# Side-chain swaps in a nanobody against a barstar domain-containing protein

The target was a bacterial barstar (barnase inhibitor) domain-containing protein.

Target sequence: MNTNKKIIDINLLKLKTKQNFLNTLNQELNFPSYFGSNLDALDECMRDLSWIQEKEIILNFNNINKLKDRNSELYHLIHDASSFYKQYWEENNHEKIVTINF

Starting nanobody, numbered sequentially along the chain: QVQLQESGGGLVQAGGSLRLSCAASGNFSSIYFAGWYRQAPGKEREFVAGILGSMTLYADSVKGRFTISRDNAKNTVYLQMNSLKPEDTAVYYCAAYDSDSAELYWGQGTQVTVSS

This is the structural model for those sequences.
């Protein structure tokens, strides 16, 4: 298969706020310009990703366990959202392969 | 400010059923993720079940026995707990995110006790 991989590594220890998390995903995953920077908008974008050319996307959230101790609210948001989108991409029959590691 | 109120806890015999409710009230836009956590004495709070839109997620220990659902018109999330076991005994906490603020809110907890 000649499809390229897109590998995205996010160091969660560099994030301080929920808005930082949303902005980082927006930038790394090139969300559409209409992205409203709220969680419902995140949900729509994370289930689509069709604007990304690569057939395989690997999204790595690094240091999540260290974030748990330092910023519990941000940890819960990232862990909860990632758990759902990991299941979404694993359980549905998608042409694009999206792997979320955390 | 958002308030989450759990109800439906209580004492039940093993094999029985309970239905927990979590009603959200106050100033919020919409609920993004809602879920249930539980904490038994001397243990860490653990994830039980969550709902995000039409997607549901369950801890392995409750899969097949518990069902999470939501009523968006009432801003209420439910946990139907069937085939209860003594190891399900815990304080159950509701958690939810407001979509616009991304704020996480917790309820005060409701006790579920399953006797053998």
């Amino acid at each position: 298969m000649n499809t390229n991989k897109k590998i995205i590594d996010i160091n969660l220890l560099k994030l301080k706020t929920k808005q930082n998390f949303l902005n980082t995903l927006n930038q790394e995953l090139n969300f559409p310009s209409y992205f409203g920077s709220n969680l419902d908008a995140l949900d729509e974008c994370m289930r689509d990703l069709s604007w990304i050319q690569e057939k395989e996307i690997i999204l790595n959230f690094n240091n999540i366990n260290k974030l748990k101790d330092r910023n519990s609210e941000l940890y819960h948001l990232i862990h909860d959202a990632s758990s759902f989108y990991k299941q979404y991409w694993e359980e549905n029959n998608h042409e694009k392969i999206v792997t979320i590691n955390f | 400010q958002v308030q989450l109120q759990e109800s439906g806890g209580g004492l039940v015999q093993a094999g029985g059923s309970l239905r927990l409710s979590c009603a959200a009230s106050g100033n919020f836009s919409s609920i993004y993720f809602a879920g249930w956590y539980r904490q038994a004495p001397g243990k860490e709070r653990e994830f039980v079940a969550g709902i995000l839109g039409s997607m549901t997620l369950y801890a392995d220990s409750v899969k097949g026995r518990f069902t999470i659902s939501r009523d968006n018109a009432k801003n209420t999330v439910y946990l139907q707990m069937n085939s209860l076991k003594p190891e399900d005994t815990a304080v159950y906490y509701c958690a939810a995110y407001d979509s616009d603020s991304a704020e996480l809110y917790w309820g005060q907890g409701t006790q579920v006790t399953v006797s053998s």

All structures and binding effects described here were computed, and none was measured.

## Round 1: Y32W and A102E

With Y32W and A102E in place, predicted binding rose. In CDR1, Tyr32 had lain against target Leu39 and hydrogen-bonded to Tyr85. Trp32 gave up that bond but reached across Leu39, Asp43, Leu77 and Ala81, with hydrogen bonds to Asp43 and the Leu39 backbone. In CDR3, Glu102 replaced alanine's nonpolar contacts with a salt bridge to target Lys18. The larger ring and the charge pair could both have helped, and both were carried forward.

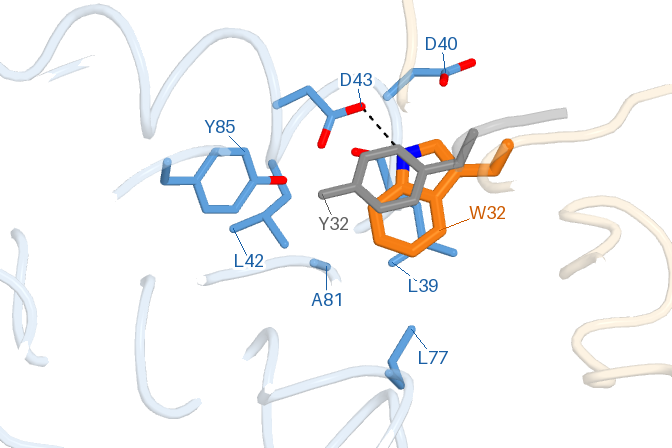
Y32W near target Leu39, Asp43, Leu77, Ala81 and Tyr85, with the old side chain gray, the new one orange and target residues blue. In every panel, a dashed line is a polar contact in that particular model; the text goes by what most predictions agree on, which may be fewer bonds.

## Round 2: L57F and E103V

Within the binder, L57F and E103V left predicted affinity about level with the best design so far. Phe57 in CDR2 covered target Ser83, Phe84 and Gln87, as leucine had. Val103 in CDR3, like the glutamate before it, only grazed target Glu73. Neither side chain found a new partner, and neither was kept.

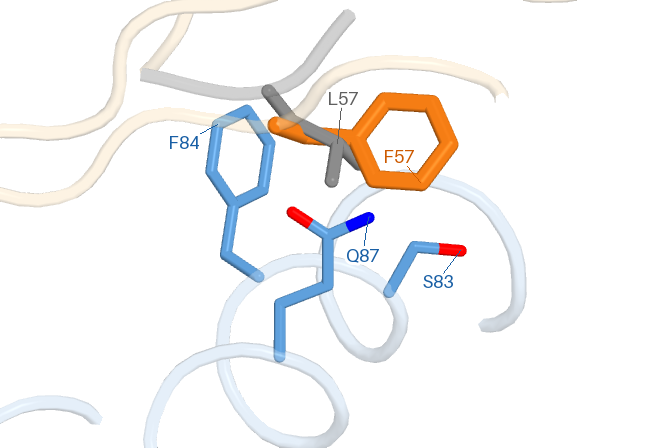
L57F beside target Ser83, Phe84 and Gln87.

## Round 3: I51V and L57I

Following the CDR2 swaps I51V and L57I, the target was predicted to be bound less well than by the best design so far. Residue 51 remained at the fringe of target Phe84, and Ile57 retained leucine's partners. The contacts did not explain the decline, and the pair was dropped.

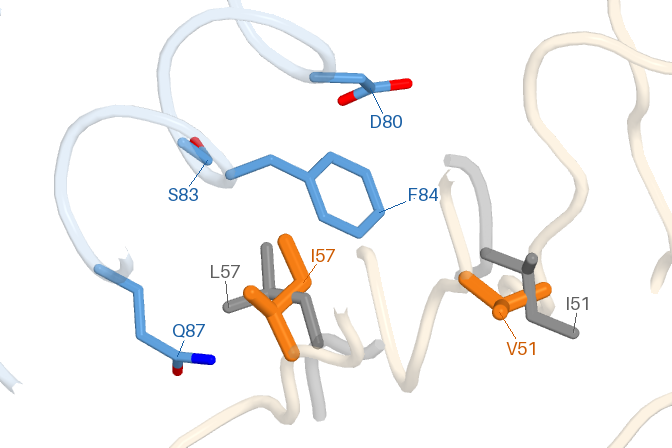
L57I and I51V with target Asp80, Ser83, Phe84 and Gln87.

## Round 4: G50L and L57Y

With G50L and L57Y in place, modelled binding fell sharply. Gly50 in CDR2 had scarcely reached target Phe84, whereas Leu50 pressed against it and Asp80. Tyr57 kept leucine's partners. Elsewhere, binder Leu52 lost target Ala81, Met55 lost Tyr85, and framework Glu44 lost its salt bridge to Lys68. Added bulk at position 50 may have displaced the binder, and both swaps were discarded.

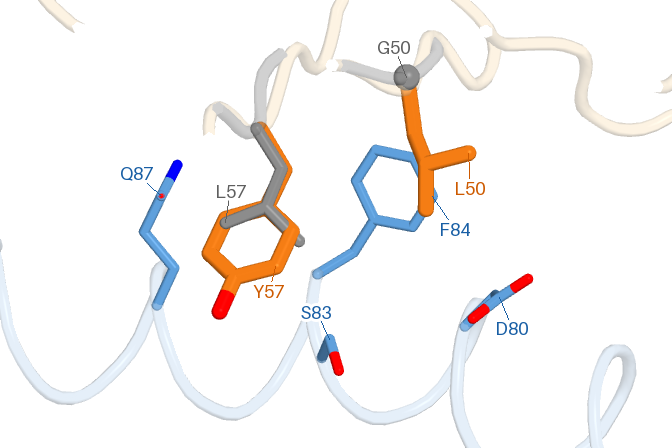
L57Y and G50L with target Asp80, Ser83, Phe84 and Gln87.

## Round 5: M55L, L57A and E103R

The combination of M55L, L57A and E103R decreased the binder's predicted affinity. Leu55 in CDR2 kept methionine's contacts with target Arg47, Phe84 and Tyr85 and added Tyr88, while Arg103 formed a salt bridge with target Glu73. Ala57, however, held only Phe84, losing Ser83 and Gln87. That smaller footprint or the branched shape of Leu55 may have outweighed the new charge pair. The set was not kept.

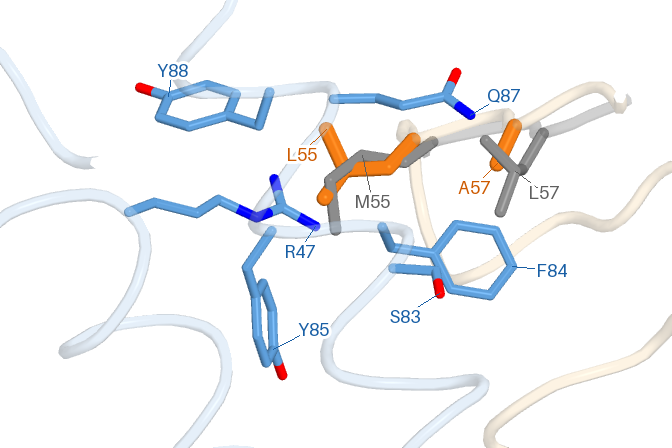
M55L and L57A with target Arg47, Ser83, Phe84, Tyr85, Gln87 and Tyr88.

## Round 6: G50E and Y97E

After G50E and Y97E, the target was expected to be bound far less well, and the complex could not be modelled reliably. Tyr97 in CDR3 had rested on target Leu39 and Leu77, and Gly50 had sat near Phe84. Glutamates would plausibly be costly to bury against these nonpolar residues, especially with target Asp80 nearby. Both were dropped.

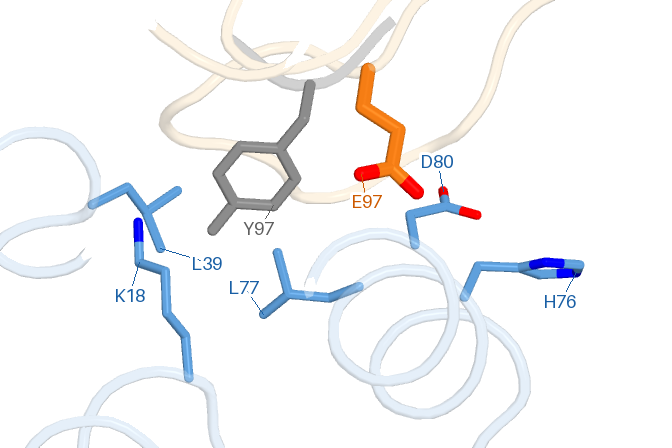
Y97E with target Lys18, Leu39, His76, Leu77 and Asp80.

## Round 7: S54I, E102K and E103R

With S54I, E102K and E103R in place, predicted binding dropped steeply. Ile54 in CDR2, like serine, hardly engaged target Arg47, and Arg103 again paired with target Glu73. Lys102 replaced the salt bridge to target Lys18 with two positive charges close together. This repulsion was the likeliest cause, although it was not tested alone. None of the swaps was retained.

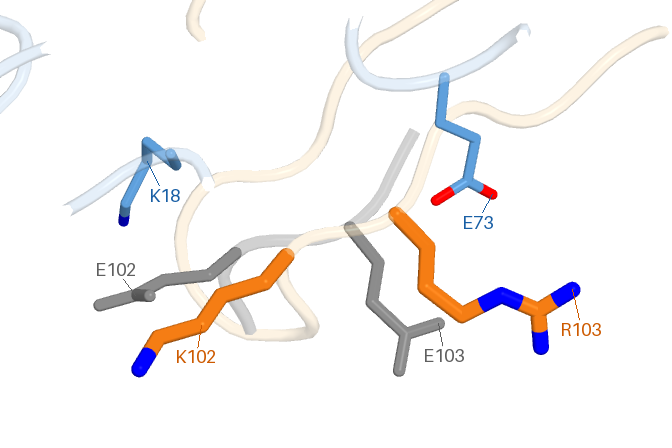
E102K and E103R near target Lys18 and Glu73.

## Round 8: F33N, L57A and L104F

Together, F33N, L57A and L104F made little difference to the binder's computed affinity. In CDR1, Phe33 had lain against target Asp80 and Phe84; Asn33 hydrogen-bonded to the former and still touched the latter. Ala57 lost target Gln87. In CDR3, Phe104 kept leucine's contacts with target Glu73 and His76 and extended to Leu77 and Asp80. Gains there may have offset the smaller side chains elsewhere. The best design so far stood.

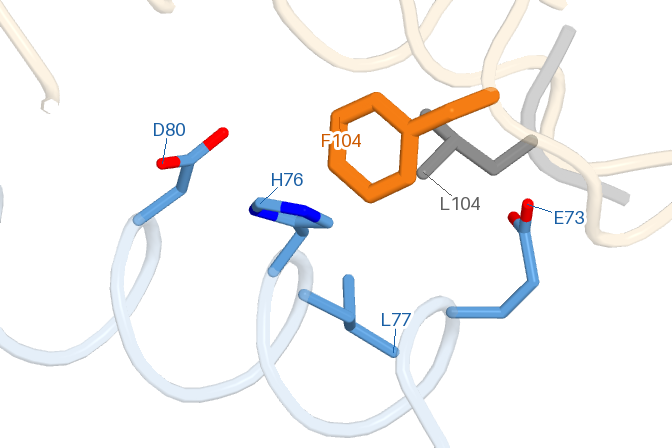
L104F with target Glu73, His76, Leu77 and Asp80.

## Round 9: L57A and L104Q

Following L57A and L104Q, predicted binding was far weaker than for the best design so far. Ala57 touched only target Phe84. Gln104 lost leucine's close fit against target Glu73 and His76, along with the backbone hydrogen bond to Glu73. Because Ala57 had also appeared in the level result of round 8, the polar residue at 104 was the stronger suspect. The pair was discarded.

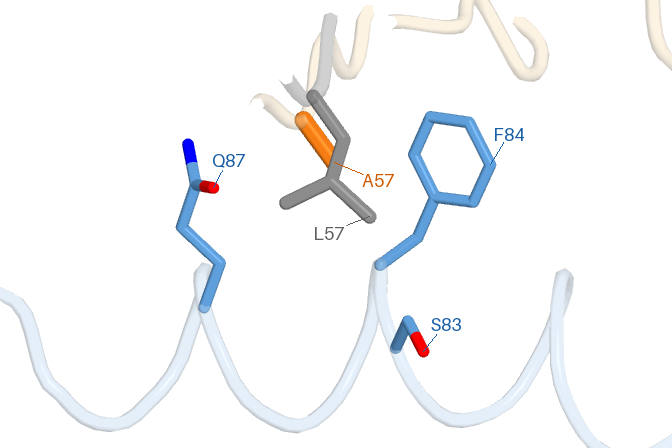
L57A beside target Ser83, Phe84 and Gln87.

## Round 10: L52K and M55L

With L52K and M55L in CDR2, modelled binding fell. Leu52 had fitted against target Asp43, Ala81 and Phe84; Lys52 gained a salt bridge to Asp43 but lost Ala81. Leu55 lost methionine's contact with target Tyr85, and binder Leu104 lost its backbone hydrogen bond to Glu73. The new charge pair apparently did not compensate, and neither swap was kept.

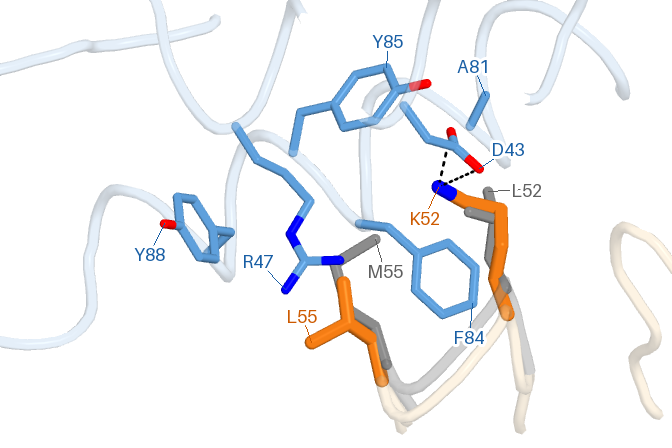
L52K and M55L with target Asp43, Arg47, Ala81, Phe84 and Tyr85.

## Round 11: T56S and Y97F

The T56S and Y97F swaps left the binder's predicted affinity essentially unchanged. Ser56 in CDR2 preserved the hydrogen bond to target Gln87, which came from the binder's backbone. Phe97 stayed against target Leu39 and Leu77 and added His76, suggesting that the ring mattered more than the tyrosine hydroxyl. The best design so far was retained.

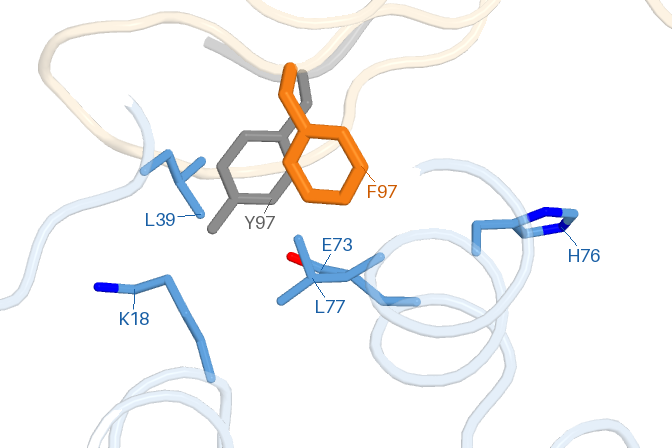
Y97F with target Leu39, His76 and Leu77.

## Round 12: F33V, L52S and L57I

After F33V, L52S and L57I, the target was predicted to be bound much more weakly. Val33 lost target Asp80 and Ser52 lost Asp43 and Ala81, leaving each with only Phe84, while Ile57 kept leucine's partners. Binder Met55 also slipped from target Arg47 and Tyr85, and Tyr97 from Leu39. Shrinking the side chains at 33 and 52 probably left the interface underfilled. The set was dropped.

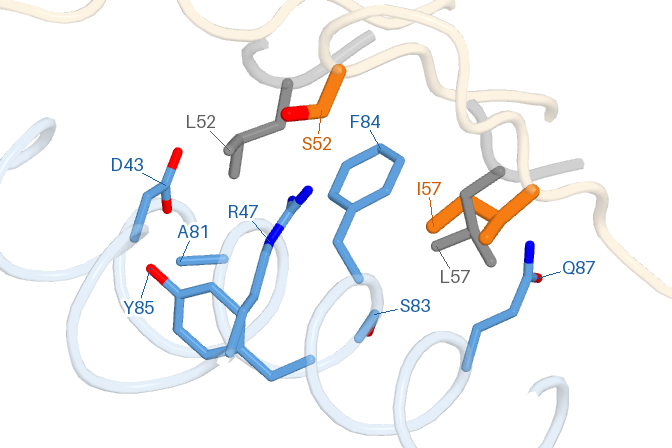
L57I and L52S with target Asp43, Ala81, Ser83, Phe84 and Gln87.

## Round 13: G50P, L57Y and L104W

With G50P, L57Y and L104W in place, computed binding fell a long way. Pro50 made no lasting target contact, and Tyr57 lost target Ser83. Trp104 added target Leu77, but binder Trp32 came away from Asp43 and Ala81. Proline's constrained backbone or the larger rings may have shifted the binder, and none of these swaps was carried forward.

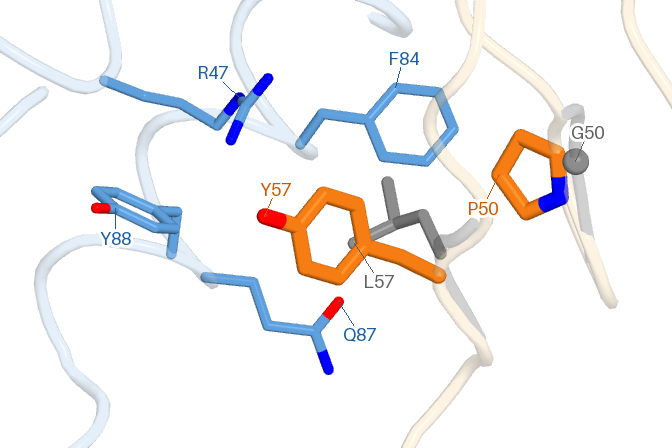
L57Y and G50P with target Arg47, Phe84, Gln87 and Tyr88, the earlier binder superimposed on the new pose.

## Round 14: L52A, L57E and E102Y

Within the binder, L52A, L57E and E102Y greatly decreased predicted affinity, and no dependable binding orientation emerged. The swaps shortened one leucine beside target Phe84, replaced another with a charged residue, and removed the acidic partner of target Lys18. Any of these could have contributed, and all were discarded.

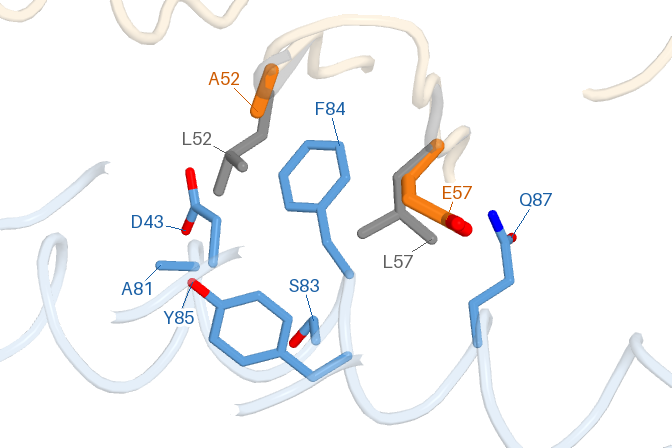
L57E and L52A near target Asp43, Ala81, Ser83, Phe84 and Gln87, the variant superimposed on the earlier design's pose.

## Round 15: I51M, L57Q and Y97A

Following I51M, L57Q and Y97A, the target was expected to be bound far less well than by the best design so far. Met51 remained peripheral, and Gln57 added hydrogen bonds to target Gln87 and the Ser83 backbone. Ala97 lost target Leu39 and scarcely reached Leu77, while binder Trp32 lost Asp43. The gap left by the missing ring probably outweighed the new polar contacts. The set was not kept.

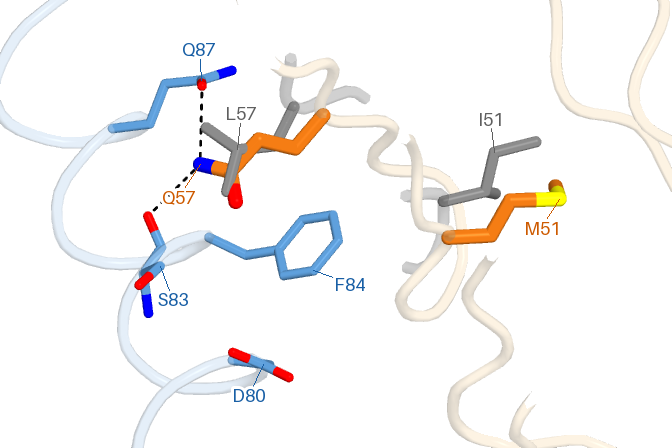
L57Q and I51M with target Asp80, Ser83, Phe84 and Gln87.

## Round 16: W32N and L57V

With W32N and L57V in place, predicted binding fell sharply, and the binder's placement became uncertain. Asparagine was presumably too small and polar to replace tryptophan across target Leu39, Asp43, Leu77 and Ala81. Valine also shortened the side chain facing target Phe84, so its share could not be excluded. Both swaps were dropped.

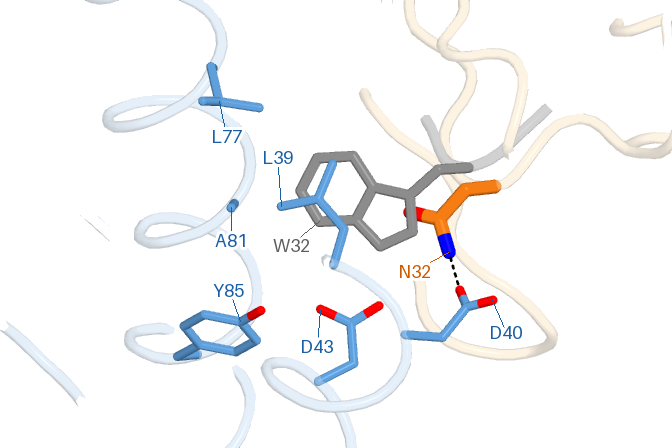
W32N with target Leu39, Asp43, Leu77, Ala81 and Tyr85.

## Round 17: F33T, T56D and L57Y

The F33T, T56D and L57Y swaps greatly reduced the binder's expected affinity and gave no reliable model of the complex. Thr33 removed the ring beside target Asp80 and Phe84, Asp56 added a charge near Gln87, and Tyr57 enlarged the side chain facing Ser83 and Phe84. The cause remained unresolved, and none was retained.

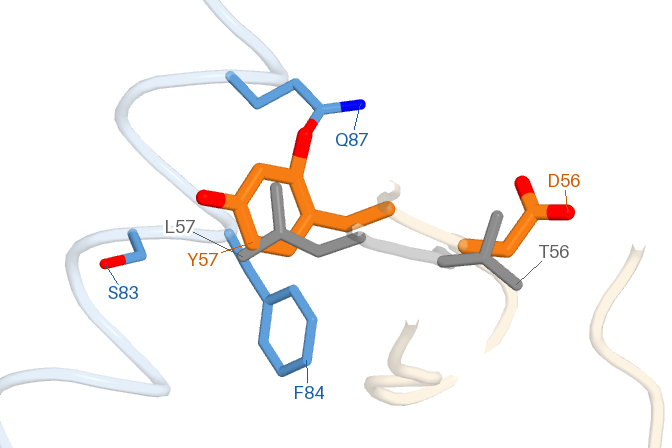
L57Y and T56D near target Ser83, Phe84 and Gln87.

## Round 18: S54D, E103R and L104F

Following S54D, E103R and L104F, the target was predicted to be bound better than by the best design so far. Ser54 and Glu103 had only brushed the target, whereas Asp54 formed a salt bridge with Arg47 and Arg103 formed one with Glu73. Phe104 preserved leucine's contacts and backbone hydrogen bond while adding target Leu77. Charge matching and wider nonpolar contact, with the other interactions intact, plausibly explained the gain. No swap was isolated, and all three were kept.

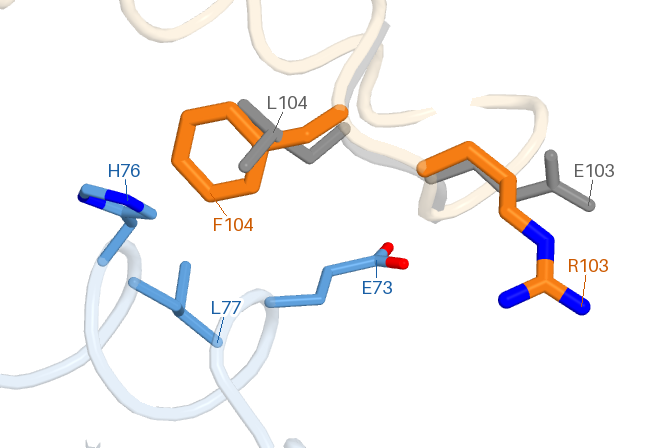
L104F and E103R with target Glu73, His76 and Leu77.

## Final design

The round 18 design was the best overall, carrying Y32W, S54D, A102E, E103R and L104F. Its interface was modelled with confidence, and its predicted binding was far better than that of the starting nanobody.

Final sequence: QVQLQESGGGLVQAGGSLRLSCAASGNFSSIWFAGWYRQAPGKEREFVAGILGDMTLYADSVKGRFTISRDNAKNTVYLQMNSLKPEDTAVYYCAAYDSDSERFYWGQGTQVTVSS

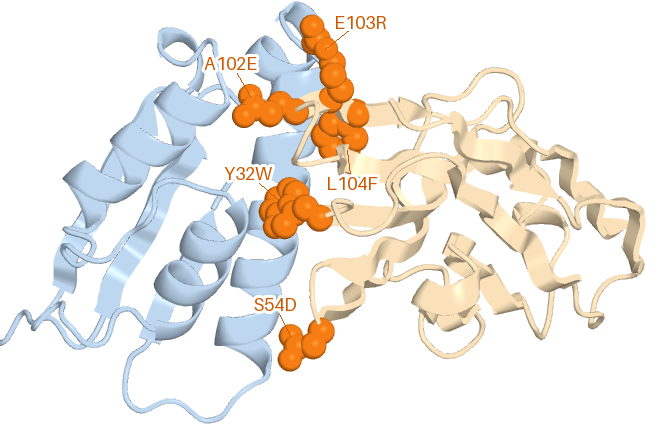
The final complex, with the target pale blue, the binder pale orange and side chains that differ from the start as orange spheres.

## What the predictions favored against this target

The predictions favored large nonpolar side chains over the target's helical face. Binder Trp32 and an aromatic ring at 97 covered target Leu39 and Leu77, with Phe104 alongside on His76 and Leu77. Binder Phe33, Leu52, Met55 and Leu57 gathered around target Phe84, although level designs included Asn33, Phe57 and Ala57. Framework Tyr37 and Trp106 added contacts with target His76.

Around this core, the predictions favored complementary charges: acidic binder residues at 54 and 102 facing target Arg47 and Lys18, and arginine at 103 facing Glu73. Framework Glu44 paired with target Lys68.

Since swaps were always combined, the features to avoid were inferred from the designs containing them. Predicted binding suffered when Gly50, Leu52 or Met55 was replaced, when position 32 or 97 lost its ring, when 104 became glutamine, or when a lysine at 102 faced target Lys18. New salt bridges and hydrogen bonds accompanied a predicted gain only when the nonpolar core was preserved.